Student: The target is a helix-hairpin-helix domain-containing protein from Actinomycetes: MQVRALVSHHLDRGDRFDGVKIGRPATGALIDAGYLSISDLPSDLHDLASLHGVGPAALERLADARG

The starting nanobody, numbered sequentially along its chain, is: DVQLVESGGGLVQAGGSLRVSCAASGRTSSIVVVGWFRQAPGKEREFVAAIIWVNGRTYYADSVKGRFTISRDSAKNTVYLQMNSLKPEDTAVYYCAAKERFDLELLVLPDGYDYWGQGTQVTVSS

Predicted structure:
Amino acid sequence: MQVRALVSHHLDRGDRFDGVKIGRPATGALIDAGYLSISDLPSDLHDLASLHGVGPAALERLADARG
Amino acid sequence: DVQLVESGGGLVQAGGSLRVSCAASGRTSSIVVVGWFRQAPGKEREFVAAIIWVNGRTYYADSVKGRFTISRDSAKNTVYLQMNSLKPEDTAVYYCAAKERFDLELLVLPDGYDYWGQGTQVTVSS
């Protein structure tokens, strides 16, 4: 198990999630729910709206980052 | 108020296979991680495997990597541990556990889990 590599990459509960600036509340909420990268996100990002701290701006930035 | 019930334990010969199951009930929407731990007589409970509910990412202890596979059936709120190439040292009570919040540093630690099952005995004879 390569816990150290994941820790260095995804345990930073700052304002960026997988390099995308969505703010600390949204970043923490995604990590707490088990999402570790953009590729982990559901295809319909509105599924994330139920997470406390994930607002419309965060969803828009995540959608933009996926293309 | 999450309940976890393990099943599928038993006696198996070395080199054999066994699948244990963990059925979750109650407030299952709060589950983020399901893990398997095991405890042999006279030893501390040790991490075996874990799976993240939303994305299926898996983690394994080095001692079981390549032999054990953790998986999930979301339709049944059930997690499985397929154990192949079993060795006598795999003999233990296997416990299912659940976490409500992902924390990689606590993933392998029993104290990091919020709910526990009662365990199922797996005995591997030589």

Tutor: All structures and changes in binding here come from computation, not measurement.

Student: What does the binder mutation F102L do in the first round?

Tutor: It is predicted to impair binding. In CDR3, F102 rests against the target's I31, G34 and L36, while its backbone hydrogen-bonds to target R13 and D32. With leucine, no reliable binding pose emerges, suggesting that this patch needs the broad aromatic ring. The starting design remains our reference, the best so far.

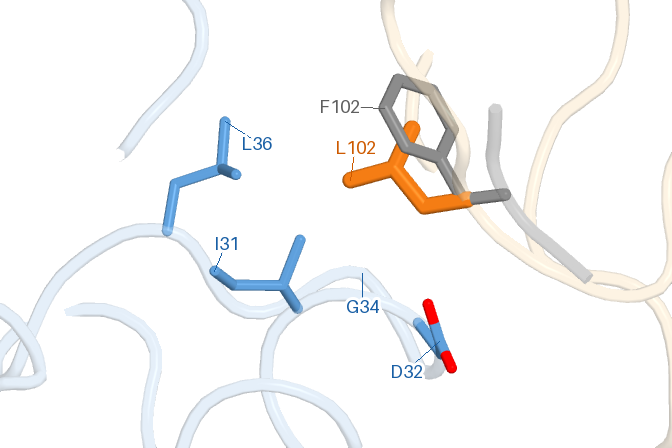
F102L beside target I31, D32, G34 and L36, with the old side chain gray, the new one orange and target residues blue. Throughout, dashed lines are the polar contacts of just the one model drawn; the description keeps to bonds found in a majority of the models.

Student: How about L104E, in the same loop?

Tutor: It ranks higher and becomes the reference. L104 touches the target's V3, L6, V7 and L11, of which glutamate keeps V7 and L11. Binder F102 also loses contact with target G34, and binder V108 with target M1. These losses don't explain the gain, though the site evidently accepts a charged side chain.

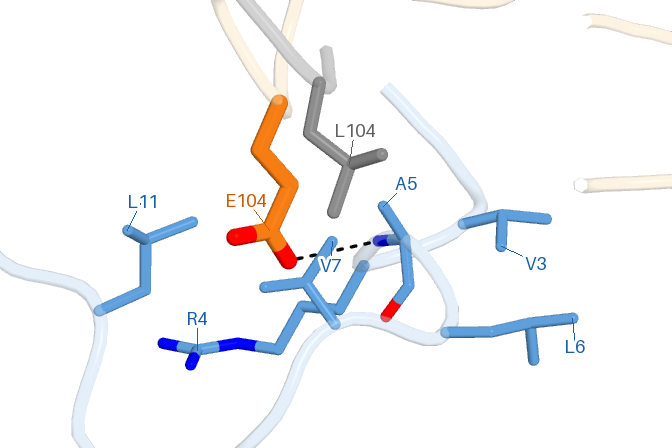
L104E with target V3, L6, V7 and L11.

Student: With E104 in place, what comes of R101L/F102R?

Tutor: The pair is predicted to be very damaging. In the reference, binder R101 forms a salt bridge with target D32, and F102 nestles among the target's V7, L11, I31 and L36. The variant cannot be placed with confidence. Losing the bridge or pushing a charge into that hydrophobic patch could each be responsible.

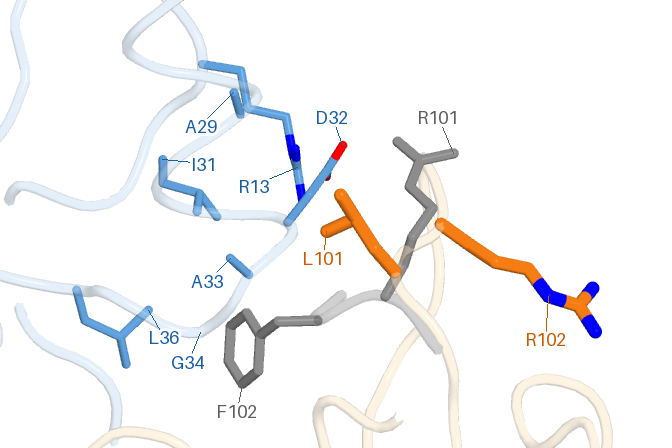
R101L/F102R laid onto the earlier pose, near target R13, I31, D32 and L36.

Student: And V32Y/F102R?

Tutor: That also ranks far lower, with no dependable pose. The binder's V32, in CDR1, sits against target A33, where tyrosine may be too bulky. Since this round and the previous one share F102R, the arginine is a suspect, but neither isolates it.

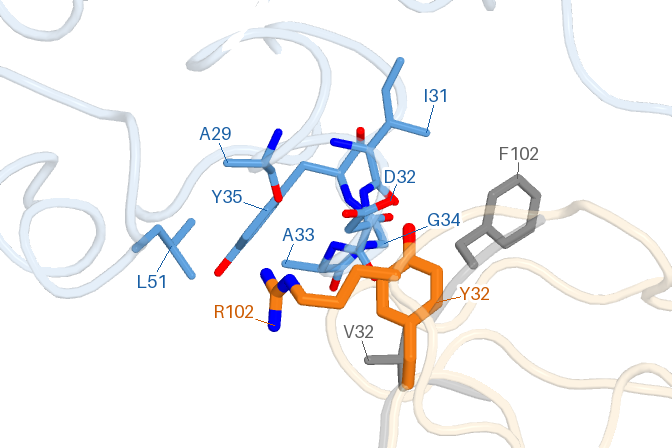
V32Y/F102R overlaid on the earlier pose, with target I31, D32, A33 and G34.

Student: What happens with R57G, in CDR2?

Tutor: The variant is predicted to bind more weakly, so arginine stays. R57 lies against target L36, hydrogen-bonds to S37 and forms a salt bridge with D40. Glycine keeps none of this, and binder N55 also loses its hydrogen bond to the backbone of target G34. The arginine probably both grips the target and steadies its own loop.

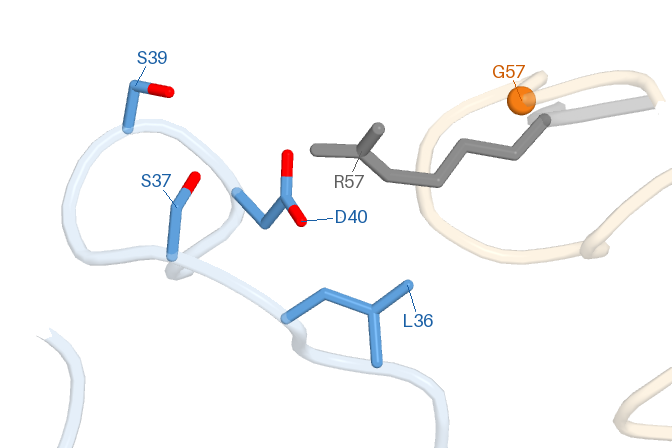
R57G with target L36, S37 and D40.

Student: How does D103E fare?

Tutor: It ranks lower and is dropped. This CDR3 aspartate only grazes target R13, and glutamate makes no lasting contact. The charge is unchanged, so the shorter side chain may suit the loop's shape better, but the contacts say little.

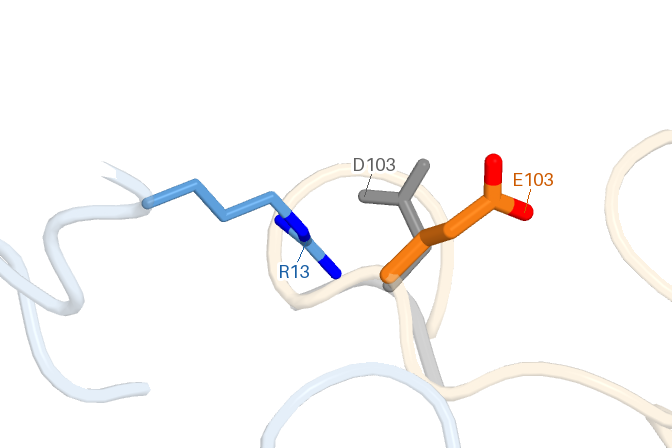
D103E beside target R13.

Student: What about F102A?

Tutor: It is predicted to impair binding severely. Alanine removes the ring that spans the target's V7, L11, I31, D32 and L36, and the pose becomes uncertain. In principle alanine could make the same backbone hydrogen bonds, so I infer that the ring's packing is what matters. The milder setback with leucine, which retains more hydrophobic bulk, fits that reading.

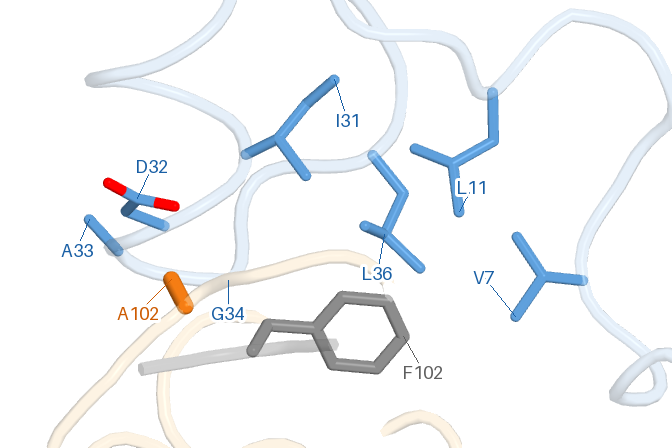
F102A placed on the earlier pose, among target V7, L11, I31 and L36.

Student: And L106E?

Tutor: It is predicted to be tolerated, ranking about level with the reference, and isn't carried forward. Neither side chain at this CDR3 position engages the target consistently, which may be why such a different chemistry matters so little.

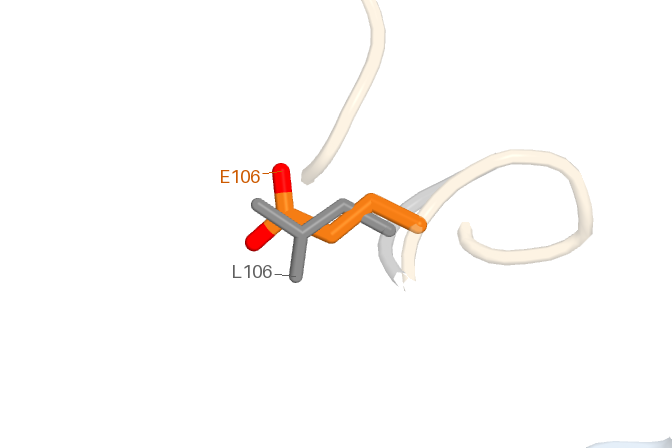
L106E, with no target residue near enough to draw.

Student: What does V32L do?

Tutor: It ranks far lower. Valine's contact with target A33 gives way to a complex with no trustworthy arrangement. Leucine is also hydrophobic, but it reaches farther and branches differently, so the space seems tight. The earlier tyrosine may have met the same problem.

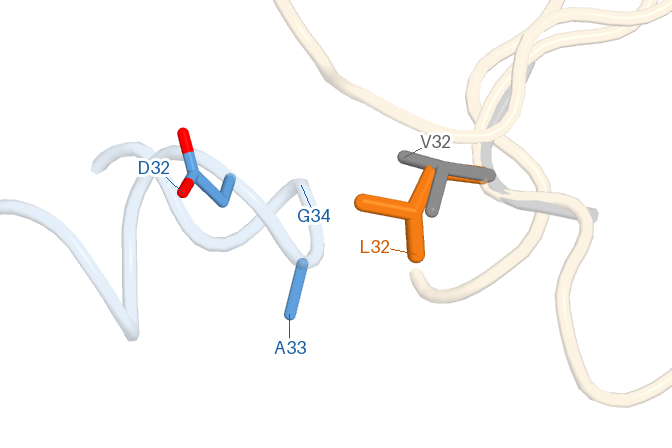
V32L superimposed on the earlier pose, by target D32, A33 and G34.

Student: What is the result of V108A/L109I?

Tutor: Together they are predicted to improve binding, and both enter the reference. Beforehand, neither CDR3 residue holds a steady contact. Now A108 brushes the target's M1, V3 and L6, and I109 leans on V3. The loop may fit better against the target's N-terminal helix, although neither mutation can be credited alone.

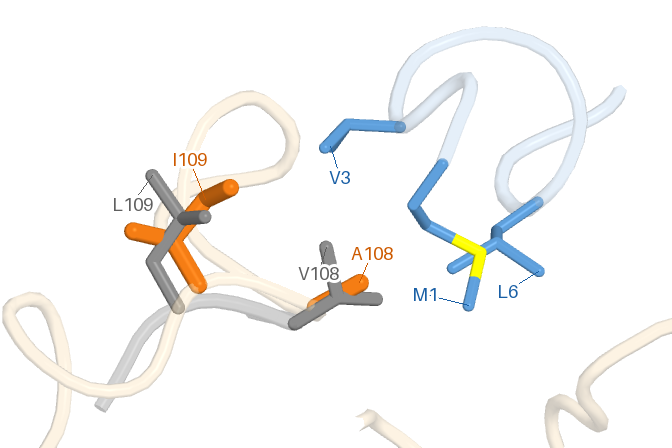
V108A/L109I with target M1, V3 and L6.

Student: Back in CDR2, how does N55T compare?

Tutor: Its rank is essentially unchanged, so the reference keeps N55. Asparagine hydrogen-bonds to target D40 and the backbone of G34, whereas threonine simply rests against D40. Those bonds may bring little net benefit, since polar groups must give up water to form them.

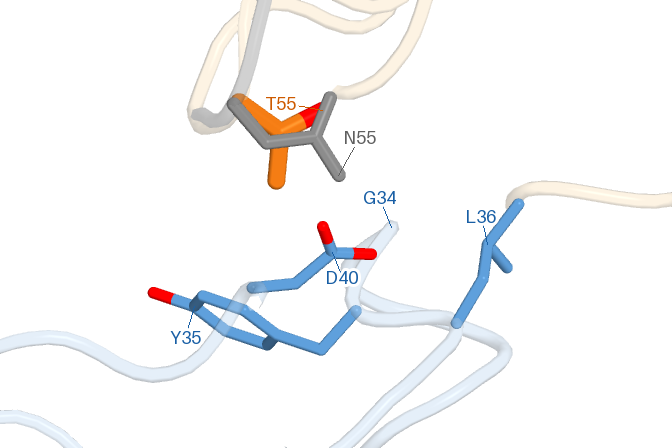
N55T near target G34 and D40.

Student: And next door, V54L?

Tutor: Much weaker binding is predicted. V54 fits against the target's G34 and Y35, and with leucine no convincing pose is found. Glycine has no side chain, so the binder lies close to the target's backbone here, probably with little room for an extra carbon.

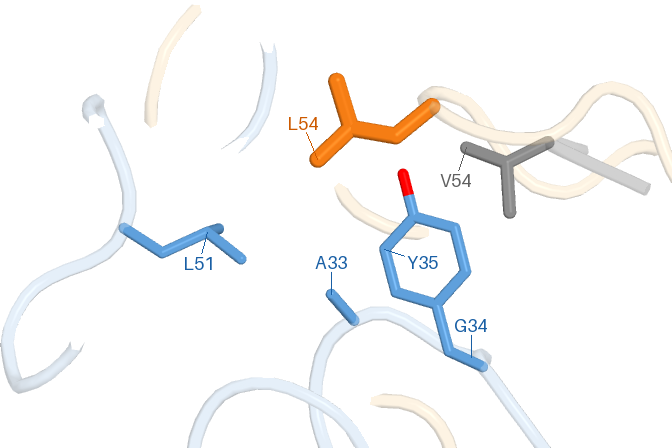
V54L with target A33, G34 and Y35.

Student: What about W53L?

Tutor: That is predicted to be advantageous, and L53 joins the reference. Neither tryptophan nor leucine makes a persistent target contact, so the interface offers no direct explanation. A smaller residue might change how CDR2 settles, but that is conjecture.

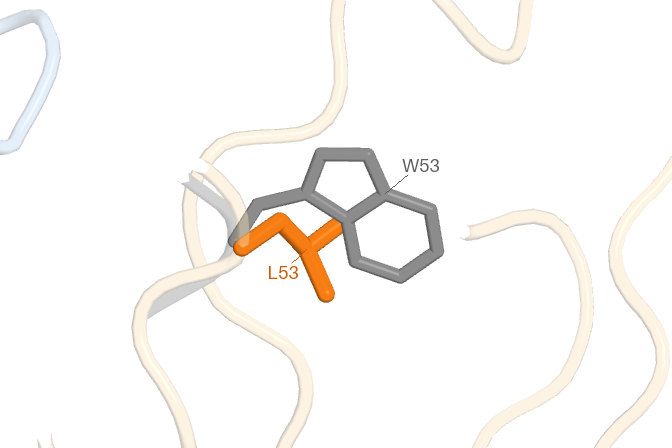
W53L, with no target residue within drawing range.

Student: With L53 beside it, how does V54L do?

Tutor: Again it ranks far lower. Valine still meets target G34 and Y35 in the reference, and leucine again leaves the binder's placement unresolved. Shrinking the neighbour apparently makes no useful room, so V54 stays.

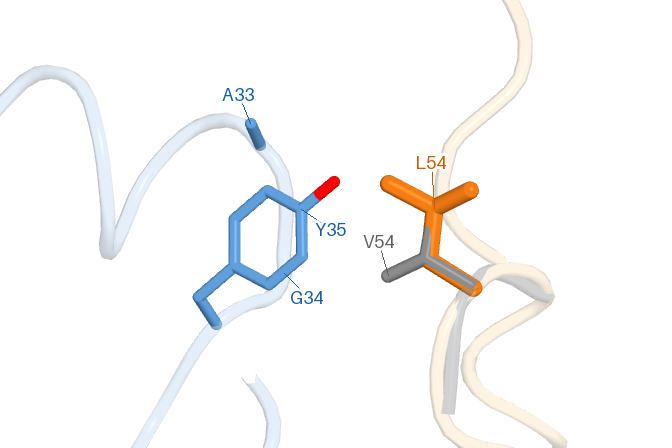
V54L set onto the earlier pose, against target A33, G34 and Y35.

Student: What follows from E104K?

Tutor: It is predicted to be highly damaging. In the current reference, E104 touches target V7 and L11 and also forms a salt bridge with R13, which wasn't seen when the glutamate first arrived. Lysine yields no reliable pose. Reversing the charge plausibly turns attraction to that arginine into repulsion, which would explain why neutral leucine supports a pose and lysine doesn't.

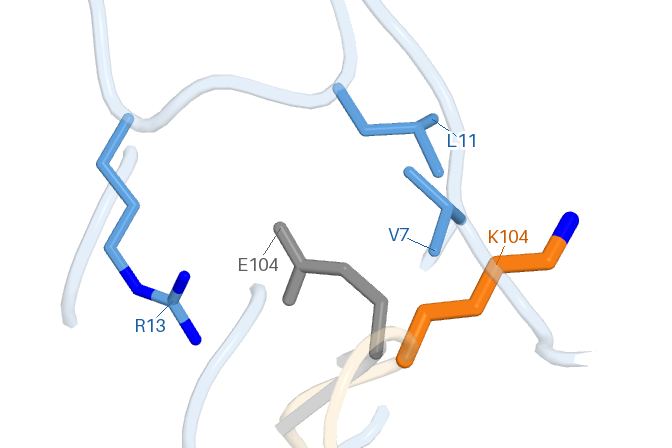
E104K with target V7, L11 and R13.

Student: How does N55E turn out?

Tutor: This variant is predicted to bind far more weakly. Where asparagine hydrogen-bonds to target G34 and D40, glutamate gives no well-defined complex. A longer, negatively charged side chain beside D40 is likely to be repelled, and may be crowded too.

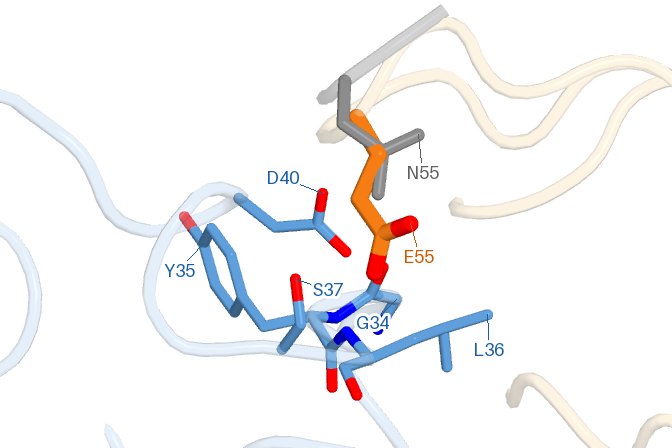
N55E mapped onto the earlier pose, near target G34, S37 and D40.

Student: And N55T on the present reference?

Tutor: This time it ranks higher and is kept. As before, threonine gives up the hydrogen bonds to target G34 and D40 while staying against D40. The binder differs from the earlier attempt only by W53L, so the benefit may depend on that nearby mutation, though the contacts don't show how.

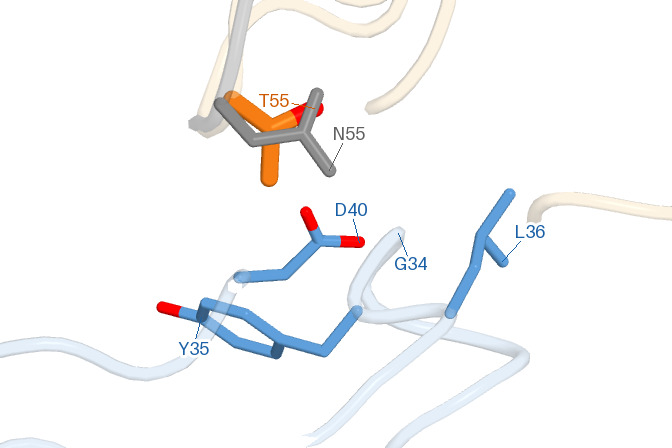
N55T with target G34, Y35, L36 and D40.

Student: What does I52T/E100K do?

Tutor: It is predicted to impair binding greatly, and neither mutation is kept. I52 in CDR2 covers target G34 and L36, while E100 in CDR3 only skims target D32. The variant has no credible pose. Threonine may weaken the hydrophobic contact, or lysine may disturb CDR3, but this round cannot separate them.

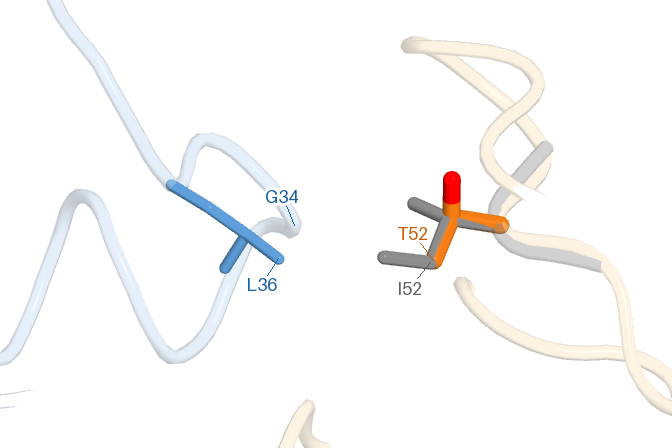
I52T/E100K laid over the earlier pose, with target G34 and L36.

Student: Which design is best overall?

Tutor: The one carrying W53L/N55T/L104E/V108A/L109I. It is predicted to bind much more tightly than the start, with moderate confidence in its modelled interface. Its sequence is: DVQLVESGGGLVQAGGSLRVSCAASGRTSSIVVVGWFRQAPGKEREFVAAIILVTGRTYYADSVKGRFTISRDSAKNTVYLQMNSLKPEDTAVYYCAAKERFDEELLAIPDGYDYWGQGTQVTVSS

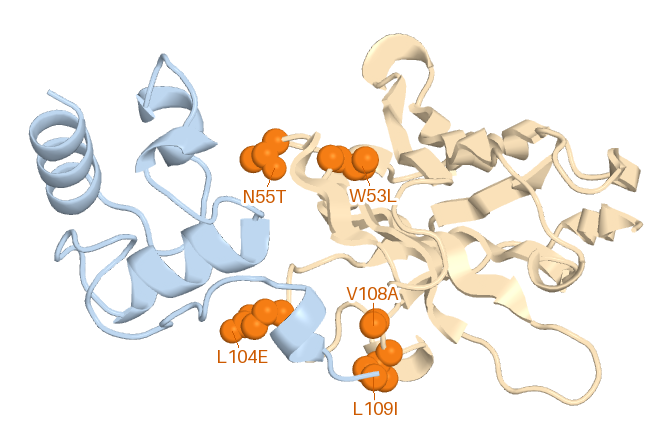
The whole final complex, with the target pale blue, the binder pale orange and side chains that differ from the start as orange spheres.

Student: So what does this target want from a binder?

Tutor: In CDR3, the predictions favor phenylalanine at 102, on the hydrophobic patch around target L11, I31 and L36, and glutamate at 104, near target R13. They also favor A108 and I109 as a pair beside the N-terminal helix. Against the target's A33 to Y35, they prefer compact valines at binder positions 32 and 54. Near target D40, they favor arginine at 57 and a small neutral residue at 55, with threonine ahead once L53 is present.

Other modelled contacts are never tested alone: binder I52 meets target G34 and L36, binder R101 touches D32, binder E105 forms a salt bridge with R4, and binder F47 and Y59 lie against L6.

The predictions argue against shrinking 102, enlarging 32 or 54, lengthening D103 or stripping the side chain from 57. They also disfavor like charges facing each other, as with lysine at 104 or glutamate at 55.